Student: The target is the selenium metabolism protein YedF from Williamwhitmania taraxaci: MLCPRPLIEAKKAYNQAPFGEQLCFIVDNKTAANNLNTYFSGNGVQSTTITEHNKHVITVTKSESTNDTIITSNPAEFCVIETPTAKIGSMVVAISSNKMGEGDAELGTILMKGFFAALSEYETMPSEVIFYNSGVLLLVSDSGIITYLEKMKLMGVRITACGTCTDFYGIKDIAIGTISNMFSILSSLSSASKVIKP

The starting nanobody, numbered sequentially along its chain, is: QVQLVESGGGLVQAGGSLRLSCAASGSEFSISSWGWYRQAPGKQRELVAVILSSGRTSYADSVEGRSTISSDNAKNTVYLQLSSLKPEDTAVYYCNAWRKDSRFGFIGLEYWGQGTQVTVSS

The predicted pose of the binder on its target:
Amino acid sequence: MLCPRPLIEAKKAYNQAPFGEQLCFIVDNKTAANNLNTYFSGNGVQSTTITEHNKHVITVTKSESTNDTIITSNPAEFCVIETPTAKIGSMVVAISSNKMGEGDAELGTILMKGFFAALSEYETMPSEVIFYNSGVLLLVSDSGIITYLEKMKLMGVRITACGTCTDFYGIKDIAIGTISNMFSILSSLSSASKVIKP
Amino acid sequence: QVQLVESGGGLVQAGGSLRLSCAASGSEFSISSWGWYRQAPGKQRELVAVILSSGRTSYADSVEGRSTISSDNAKNTVYLQLSSLKPEDTAVYYCNAWRKDSRFGFIGLEYWGQGTQVTVSS
Repeated sequence: MLCPRPLIEAKKAYNQAPFGEQLCFIVDNKTAANNLNTYFSGNGVQSTTITEHNKHVITVTKSESTNDTIITSNPAEFCVIETPTAKIGSMVVAISSNKMGEGDAELGTILMKGFFAALSEYETMPSEVIFYNSGVLLLVSDSGIITYLEKMKLMGVRITACGTCTDFYGIKDIAIGTISNMFSILSSLSSASKVIKP
Repeated sequence: QVQLVESGGGLVQAGGSLRLSCAASGSEFSISSWGWYRQAPGKQRELVAVILSSGRTSYADSVEGRSTISSDNAKNTVYLQLSSLKPEDTAVYYCNAWRKDSRFGFIGLEYWGQGTQVTVSS
């Protein structure tokens, strides 16, 4: 059953149910389960989800909450076409400096922050972001980009830093990512279908 | 000008459920994406769930399968539904929000709430 049909059926069932009735919706994929949970929670209806094997069971109870007696929200507005597993391409991002581009250093700092803000929302995530040279300075806790990197890591992006470079700059602990070596960096760059160097 | 206010925290029994919410007020611009972080005593903060402007979501392994992040863009509100709660879920939960400044296009603005305590008793 494809989006938005499960939501349309859930809306009908909920609106027709008597107060206090427990409704169970069984779906076979996480995207459909998430869409149902988002739909109900967005309309103030509390739901629980139990996942066993390949089944997701979403349970709600018809409530007497005045704003939620009848769900009026358009199901299509809550339809996420799929939960992409973070779409990981074979693109690698090579960060050789703490500033984007050449020229004014203050502007370069602003642009690098904006680059990561945009990248963290990008449709196709890179497989890896590699930091080397002065780029490793972005991996300190107060660099201003750590939360973007945390989002990207949660979406499946590898974050690596040149160990020689962190040693040179006296960085004892990076805030995120792992230390890598030149052989691994070369392997990543040479096997990427695309390398972006901002 | 933008304030994030979390609610829905409190004391709950192990195995129970909780729904956290966070509303952005004072915003002239739409929030583009949201995150929920938590910090247990003596531990580093942890990003536990994210919802991007596209609606894509991702979860930390520690809450995978028992949490759902969702948003209501009309209300500038994000939710985190937690179920099958464990004592190790005890933490201060913070919402985090991102806004793109449409006037300049390249400046990402980040906001944090003050946090809400969740305590899971055995």

Tutor: All structures and outcomes here come from computation, not from experiment.

Student: Is G55Y likely to hurt the interaction with the target?

Tutor: Yes, it is predicted to hurt. G55 in CDR2 has no stable contact, and tyrosine only grazes the target's T83. The binder shifts, bringing its T68 and Q81 against the target's V80 and T38, without net benefit. The loop may need glycine's flexibility.

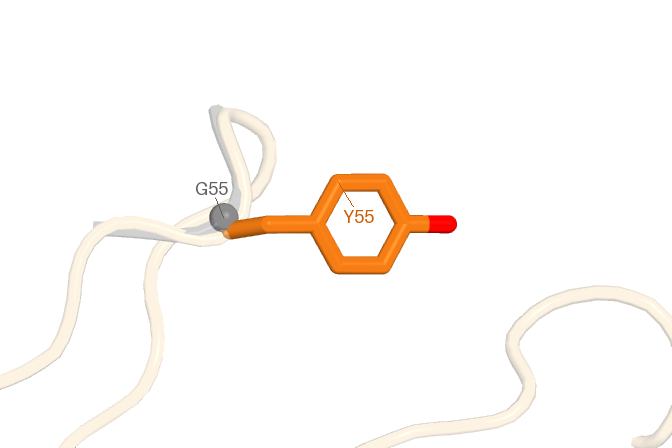
G55Y with the old binder overlaid on the new pose, old side chain gray and new orange; target residues, blue in close-ups, are too distant to appear. These views use one predicted model apiece and draw its polar contacts as dashes; the text goes by what most predictions agree on, which may be fewer bonds.

Student: Would V50S make a stronger or weaker binder?

Tutor: Much weaker, by prediction. V50 in CDR2 rests against the target's K151 and L154, whereas the serine design has no reliable pose. A small polar group probably cannot replace valine's hydrophobic cover over those side chains.

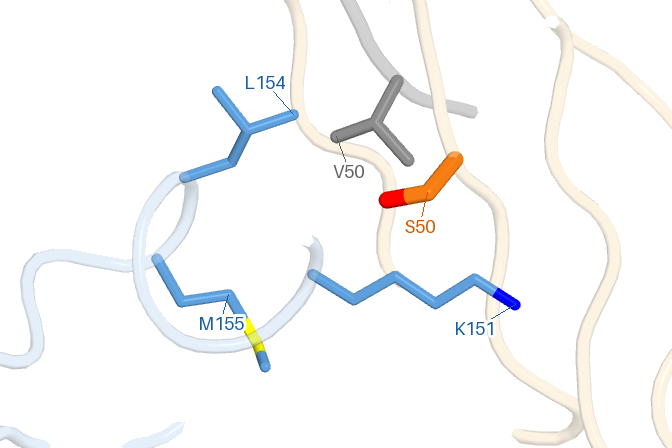
V50S beside the target's K151, L154 and M155.

Student: What verdict would you give S54D?

Tutor: Favourable; predicted binding goes up. S54 in CDR2 has no lasting contact, but aspartate lies against the target's P84. The binder's R56 also gains hydrogen bonds to the backbone of target E121 and Y122, so aspartate may help position that arginine. This design becomes the current lead.

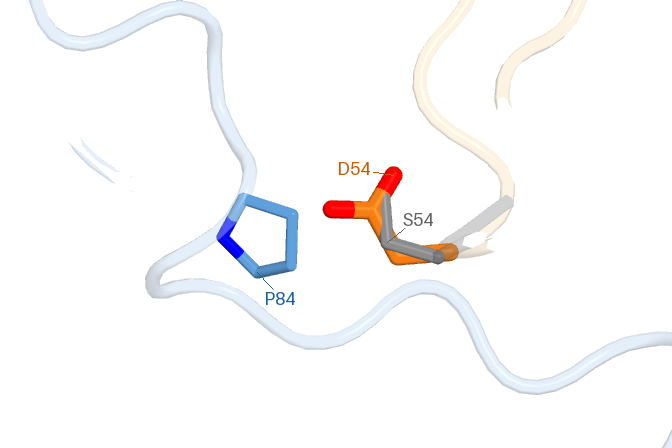
S54D beside the target's P84.

Student: G108V would impair recognition of the target. True?

Tutor: True, the model expects it to be impaired. G108 in CDR3 brushes the target's A117 and Y148, and valine just as lightly brushes K113 and Y148. Those contacts don't explain the loss, though a branched residue could restrict the loop's shape.

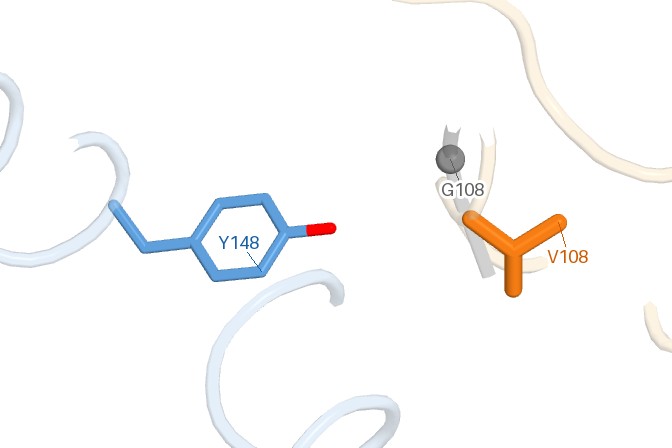
G108V beside the target's Y148.

Student: Is the interaction likely to be reinforced by L52R?

Tutor: No, it is likely to be badly undermined. L52 in CDR2 sits against the target's E121, K151 and M155. Arginine loses K151 and hydrogen-bonds to the backbone of E121 and Y122, while the binder's R56 loses its bonds to those same residues. The pose moves, and the binder's S58 loses its backbone bond to target L154. The new arginine seems to compete with the existing one.

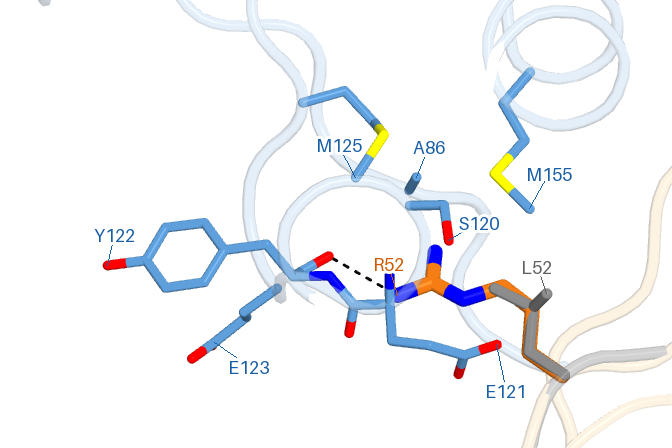
L52R near the target's E121, Y122 and M155, with the old binder overlaid on the new pose.

Student: True or false: R56D would cost the binder some of its binding.

Tutor: True, and the predicted loss is large. R56 in CDR2 lies along the target's T85, E123 and M155 and hydrogen-bonds to the backbone of E121, Y122 and E123. With aspartate, no trustworthy pose emerges. It is short, cannot donate those bonds, and would bring negative charge toward the target's glutamates.

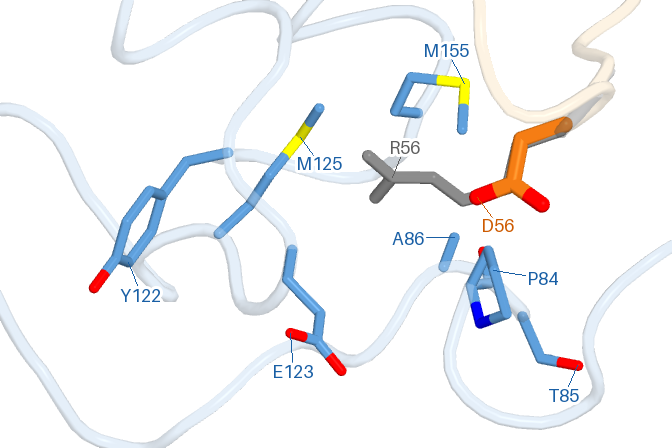
R56D overlaid on the earlier pose, near the target's T85, Y122, E123 and M155.

Student: Is T57V likely to hurt the interaction?

Tutor: No, predicted binding stays about the same. T57 in CDR2 only skims the target's M155, and the similarly shaped valine skims M155 and T83. The hydroxyl appears dispensable, but the current lead keeps threonine.

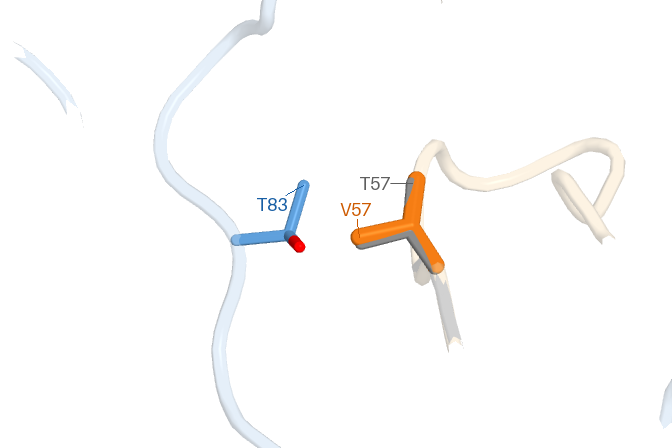
T57V near the target's T83, with the old binder overlaid on the new pose.

Student: Would you call the binder stronger or weaker with S33R?

Tutor: Far weaker in the prediction. S33 in CDR1 hydrogen-bonds to the target's E121, and arginine leaves the model unsure where the binder sits. Pairing with glutamate sounds attractive, but arginine may be too long for this spot, with the target's positive K151 also nearby.

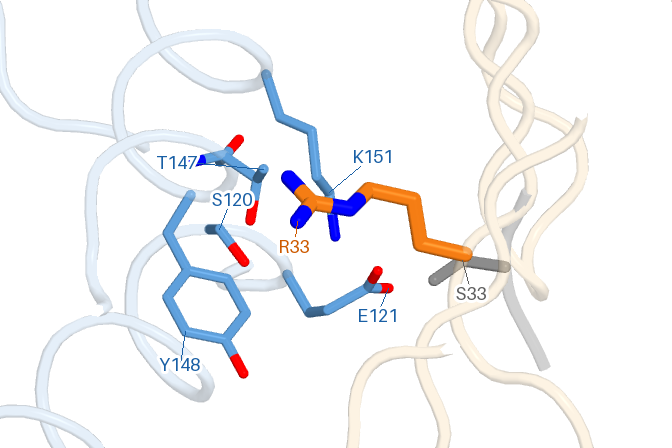
S33R overlaid on the earlier pose, near the target's E121, Y148 and K151.

Student: What is your verdict on R56L?

Tutor: Unfavourable; predicted binding falls sharply, with no dependable pose. Leucine offers hydrophobic bulk but cannot make arginine's side-chain hydrogen bonds to the target's E121 to E123 backbone. That suggests aspartate's negative charge is not the only way to upset this position.

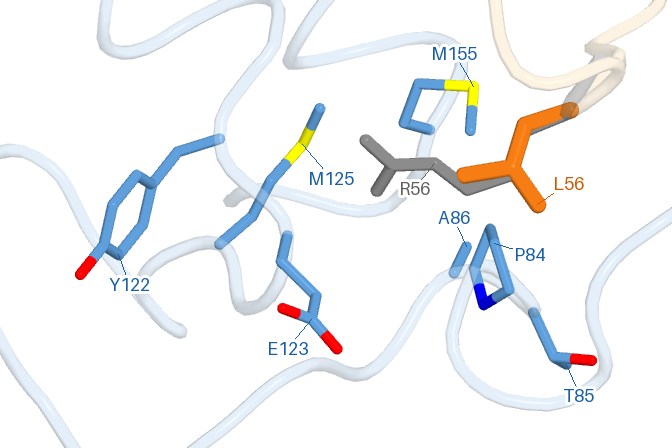
R56L overlaid on the earlier pose, near the target's T85, Y122, E123 and M155.

Student: L52F would impair recognition. True?

Tutor: True, recognition is predicted to suffer. Phenylalanine keeps leucine's contacts with the target's E121 and M155 and trades K151 for M125. The pose shifts, the binder's S53 loses its hydrogen bonds to E121, and its Y37 no longer nestles against target E150. As with arginine, a larger side chain seems to displace useful neighbours.

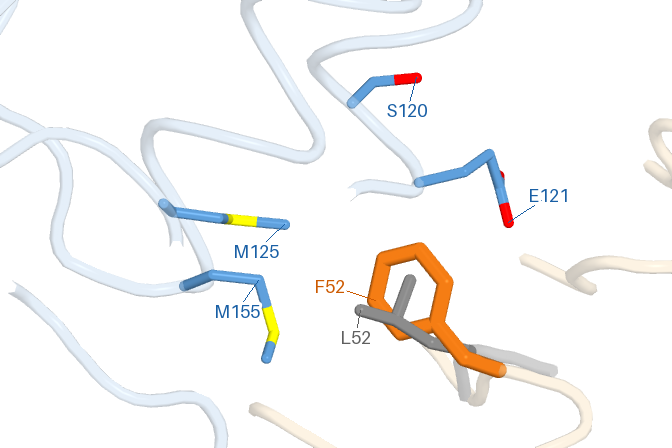
L52F near the target's E121, M125 and M155, with the old binder overlaid on the new pose.

Student: Would R56V reinforce the interaction?

Tutor: No, it is expected to weaken it. Of arginine's contacts, valine keeps only the one with the target's M155; the backbone bonds vanish and the binder shifts. The contacts don't reveal why the drop is milder than with leucine.

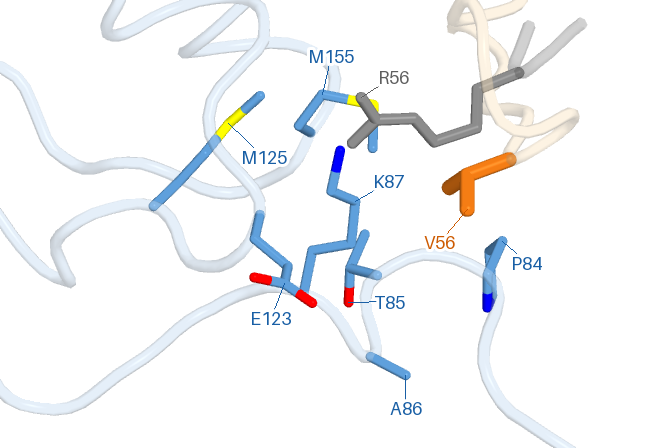
R56V near the target's T85, E123 and M155.

Student: True or false: T57M would cost some binding.

Tutor: False; predicted binding is retained. Like threonine, methionine makes only glancing contact with the target's M155. The position looks tolerant, with little to gain, and the current lead stays unchanged.

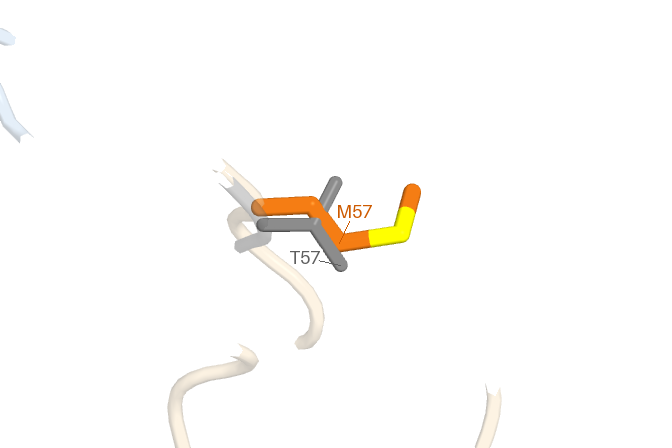
T57M, with no target residue near enough to draw.

Student: Is R56K likely to hurt the interaction?

Tutor: Yes, severely, according to the model. Lysine keeps the positive charge and the contact with target M155, but makes none of the backbone bonds, and the binder's L52 loses touch with target E121. Taken together, the swaps here suggest that arginine's reach and broad, hydrogen-donating guanidinium group matter beyond charge alone.

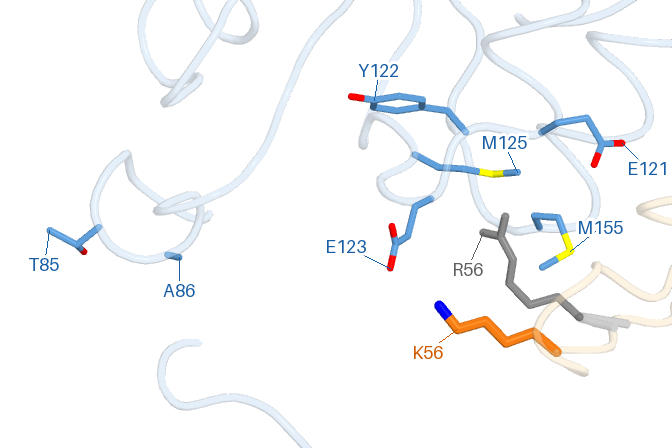
R56K near the target's E121, Y122, E123 and M155.

Student: With W98H, is the binder stronger or weaker?

Tutor: Stronger, as modelled. W98 in CDR3 presses against the target's T147, Y148 and K151. Histidine preserves those contacts and adds hydrogen bonds to T147 and K151, so a smaller polar ring seems to suit this patch. The pose adjusts: the binder's N96 bonds to K151, its L47 meets K151 and its V50 meets M155, while its S33, L52 and S53 give up contacts with target E121. This becomes the current lead, carrying S54D along.

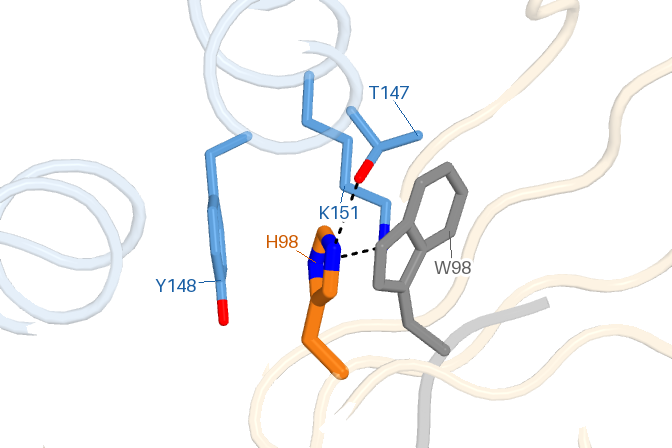
W98H beside the target's T147, Y148 and K151.

Student: What verdict does H98L get?

Tutor: Unfavourable; computed binding goes down. Leucine still touches the target's T147, Y148 and K151 but lacks histidine's hydrogen bonds, and the binder's W112 loses contact with T147. Both tryptophan and leucine pack here without those bonds, which points to polarity as histidine's advantage.

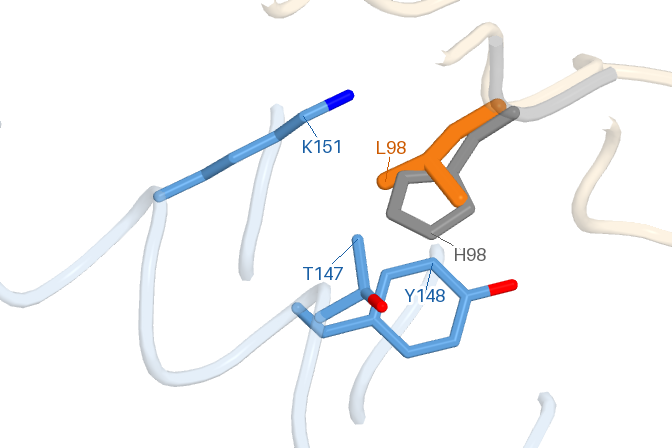
H98L beside the target's T147, Y148 and K151.

Student: N96D would impair recognition. True?

Tutor: Not true; predicted recognition holds steady. N96, at the base of CDR3, hydrogen-bonds to the target's K151, and aspartate turns that into a salt bridge. The cost of stripping water from a charged group may cancel the added attraction. The current lead keeps asparagine.

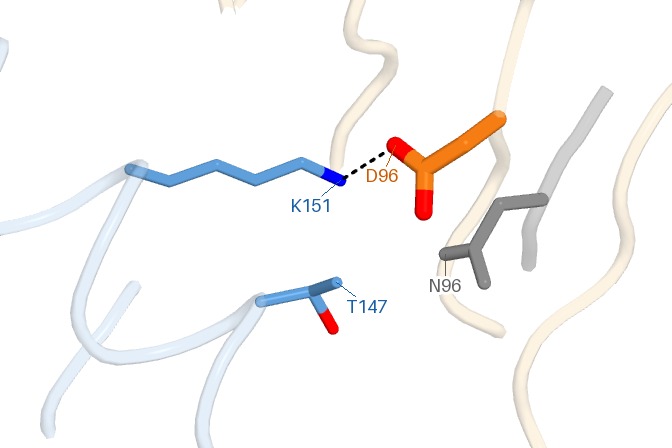
N96D near the target's T147 and K151.

Student: Is S58V likely to reinforce the interaction?

Tutor: No, it likely undermines it. S58 in CDR2 touches the target's L154 and M155 and hydrogen-bonds to the L154 backbone. Valine keeps the packing but loses the bond, while the binder's V50 loses contact with L154 and M155, and its R56 with M155. Serine's small size and hydroxyl probably let this whole patch sit close.

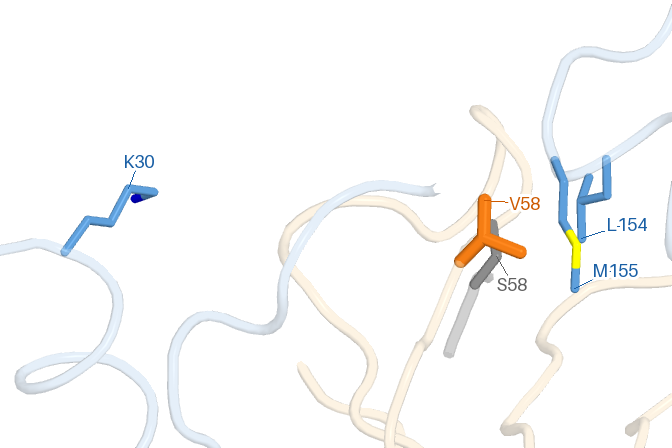
S58V near the target's K30, L154 and M155.

Student: Which design comes out best overall?

Tutor: The one carrying S54D and W98H, which is predicted to bind far better than the start and has a confidently modelled interface: QVQLVESGGGLVQAGGSLRLSCAASGSEFSISSWGWYRQAPGKQRELVAVILSDGRTSYADSVEGRSTISSDNAKNTVYLQLSSLKPEDTAVYYCNAHRKDSRFGFIGLEYWGQGTQVTVSS

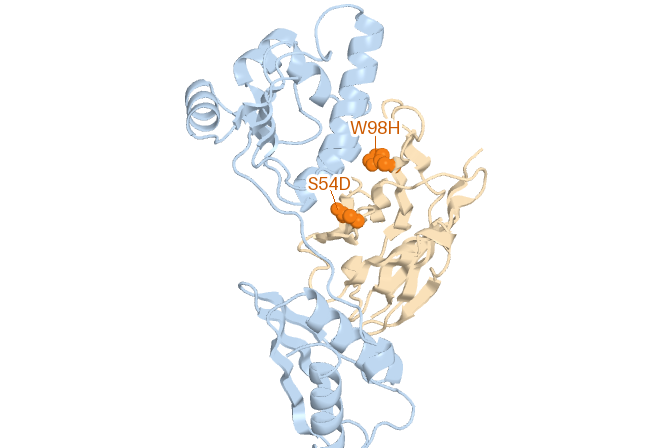
The final complex, with the target pale blue, the binder pale orange and the side chains changed from the start as orange spheres.

Student: So what does this target want from a binder?

Tutor: The predictions favour a close fit along the target's helical stretch from T147 to M155. Its polar part takes hydrogen bonds: K151 from the binder's S33, N96 and H98, T147 from H98 and E110, and E150 from Y37. Its hydrophobic L154 and M155 suit the binder's V50, helped by L47 and by S58, whose hydroxyl reaches the backbone. Beside that, the target's E121 to E123 backbone calls for arginine at binder position 56, apparently supported by aspartate at 54.

On the binder, the predictions favour keeping 33 and 58 small and polar, 50 hydrophobic, leucine at 52, histidine at 98 and glycine at 55 and 108. Position 57 tolerates valine or methionine, and 96 tolerates aspartate, without gain. They argue against replacing R56, even with lysine, against adding bulk at 33 or 52, and against trading a well-placed hydrogen bond for packing alone.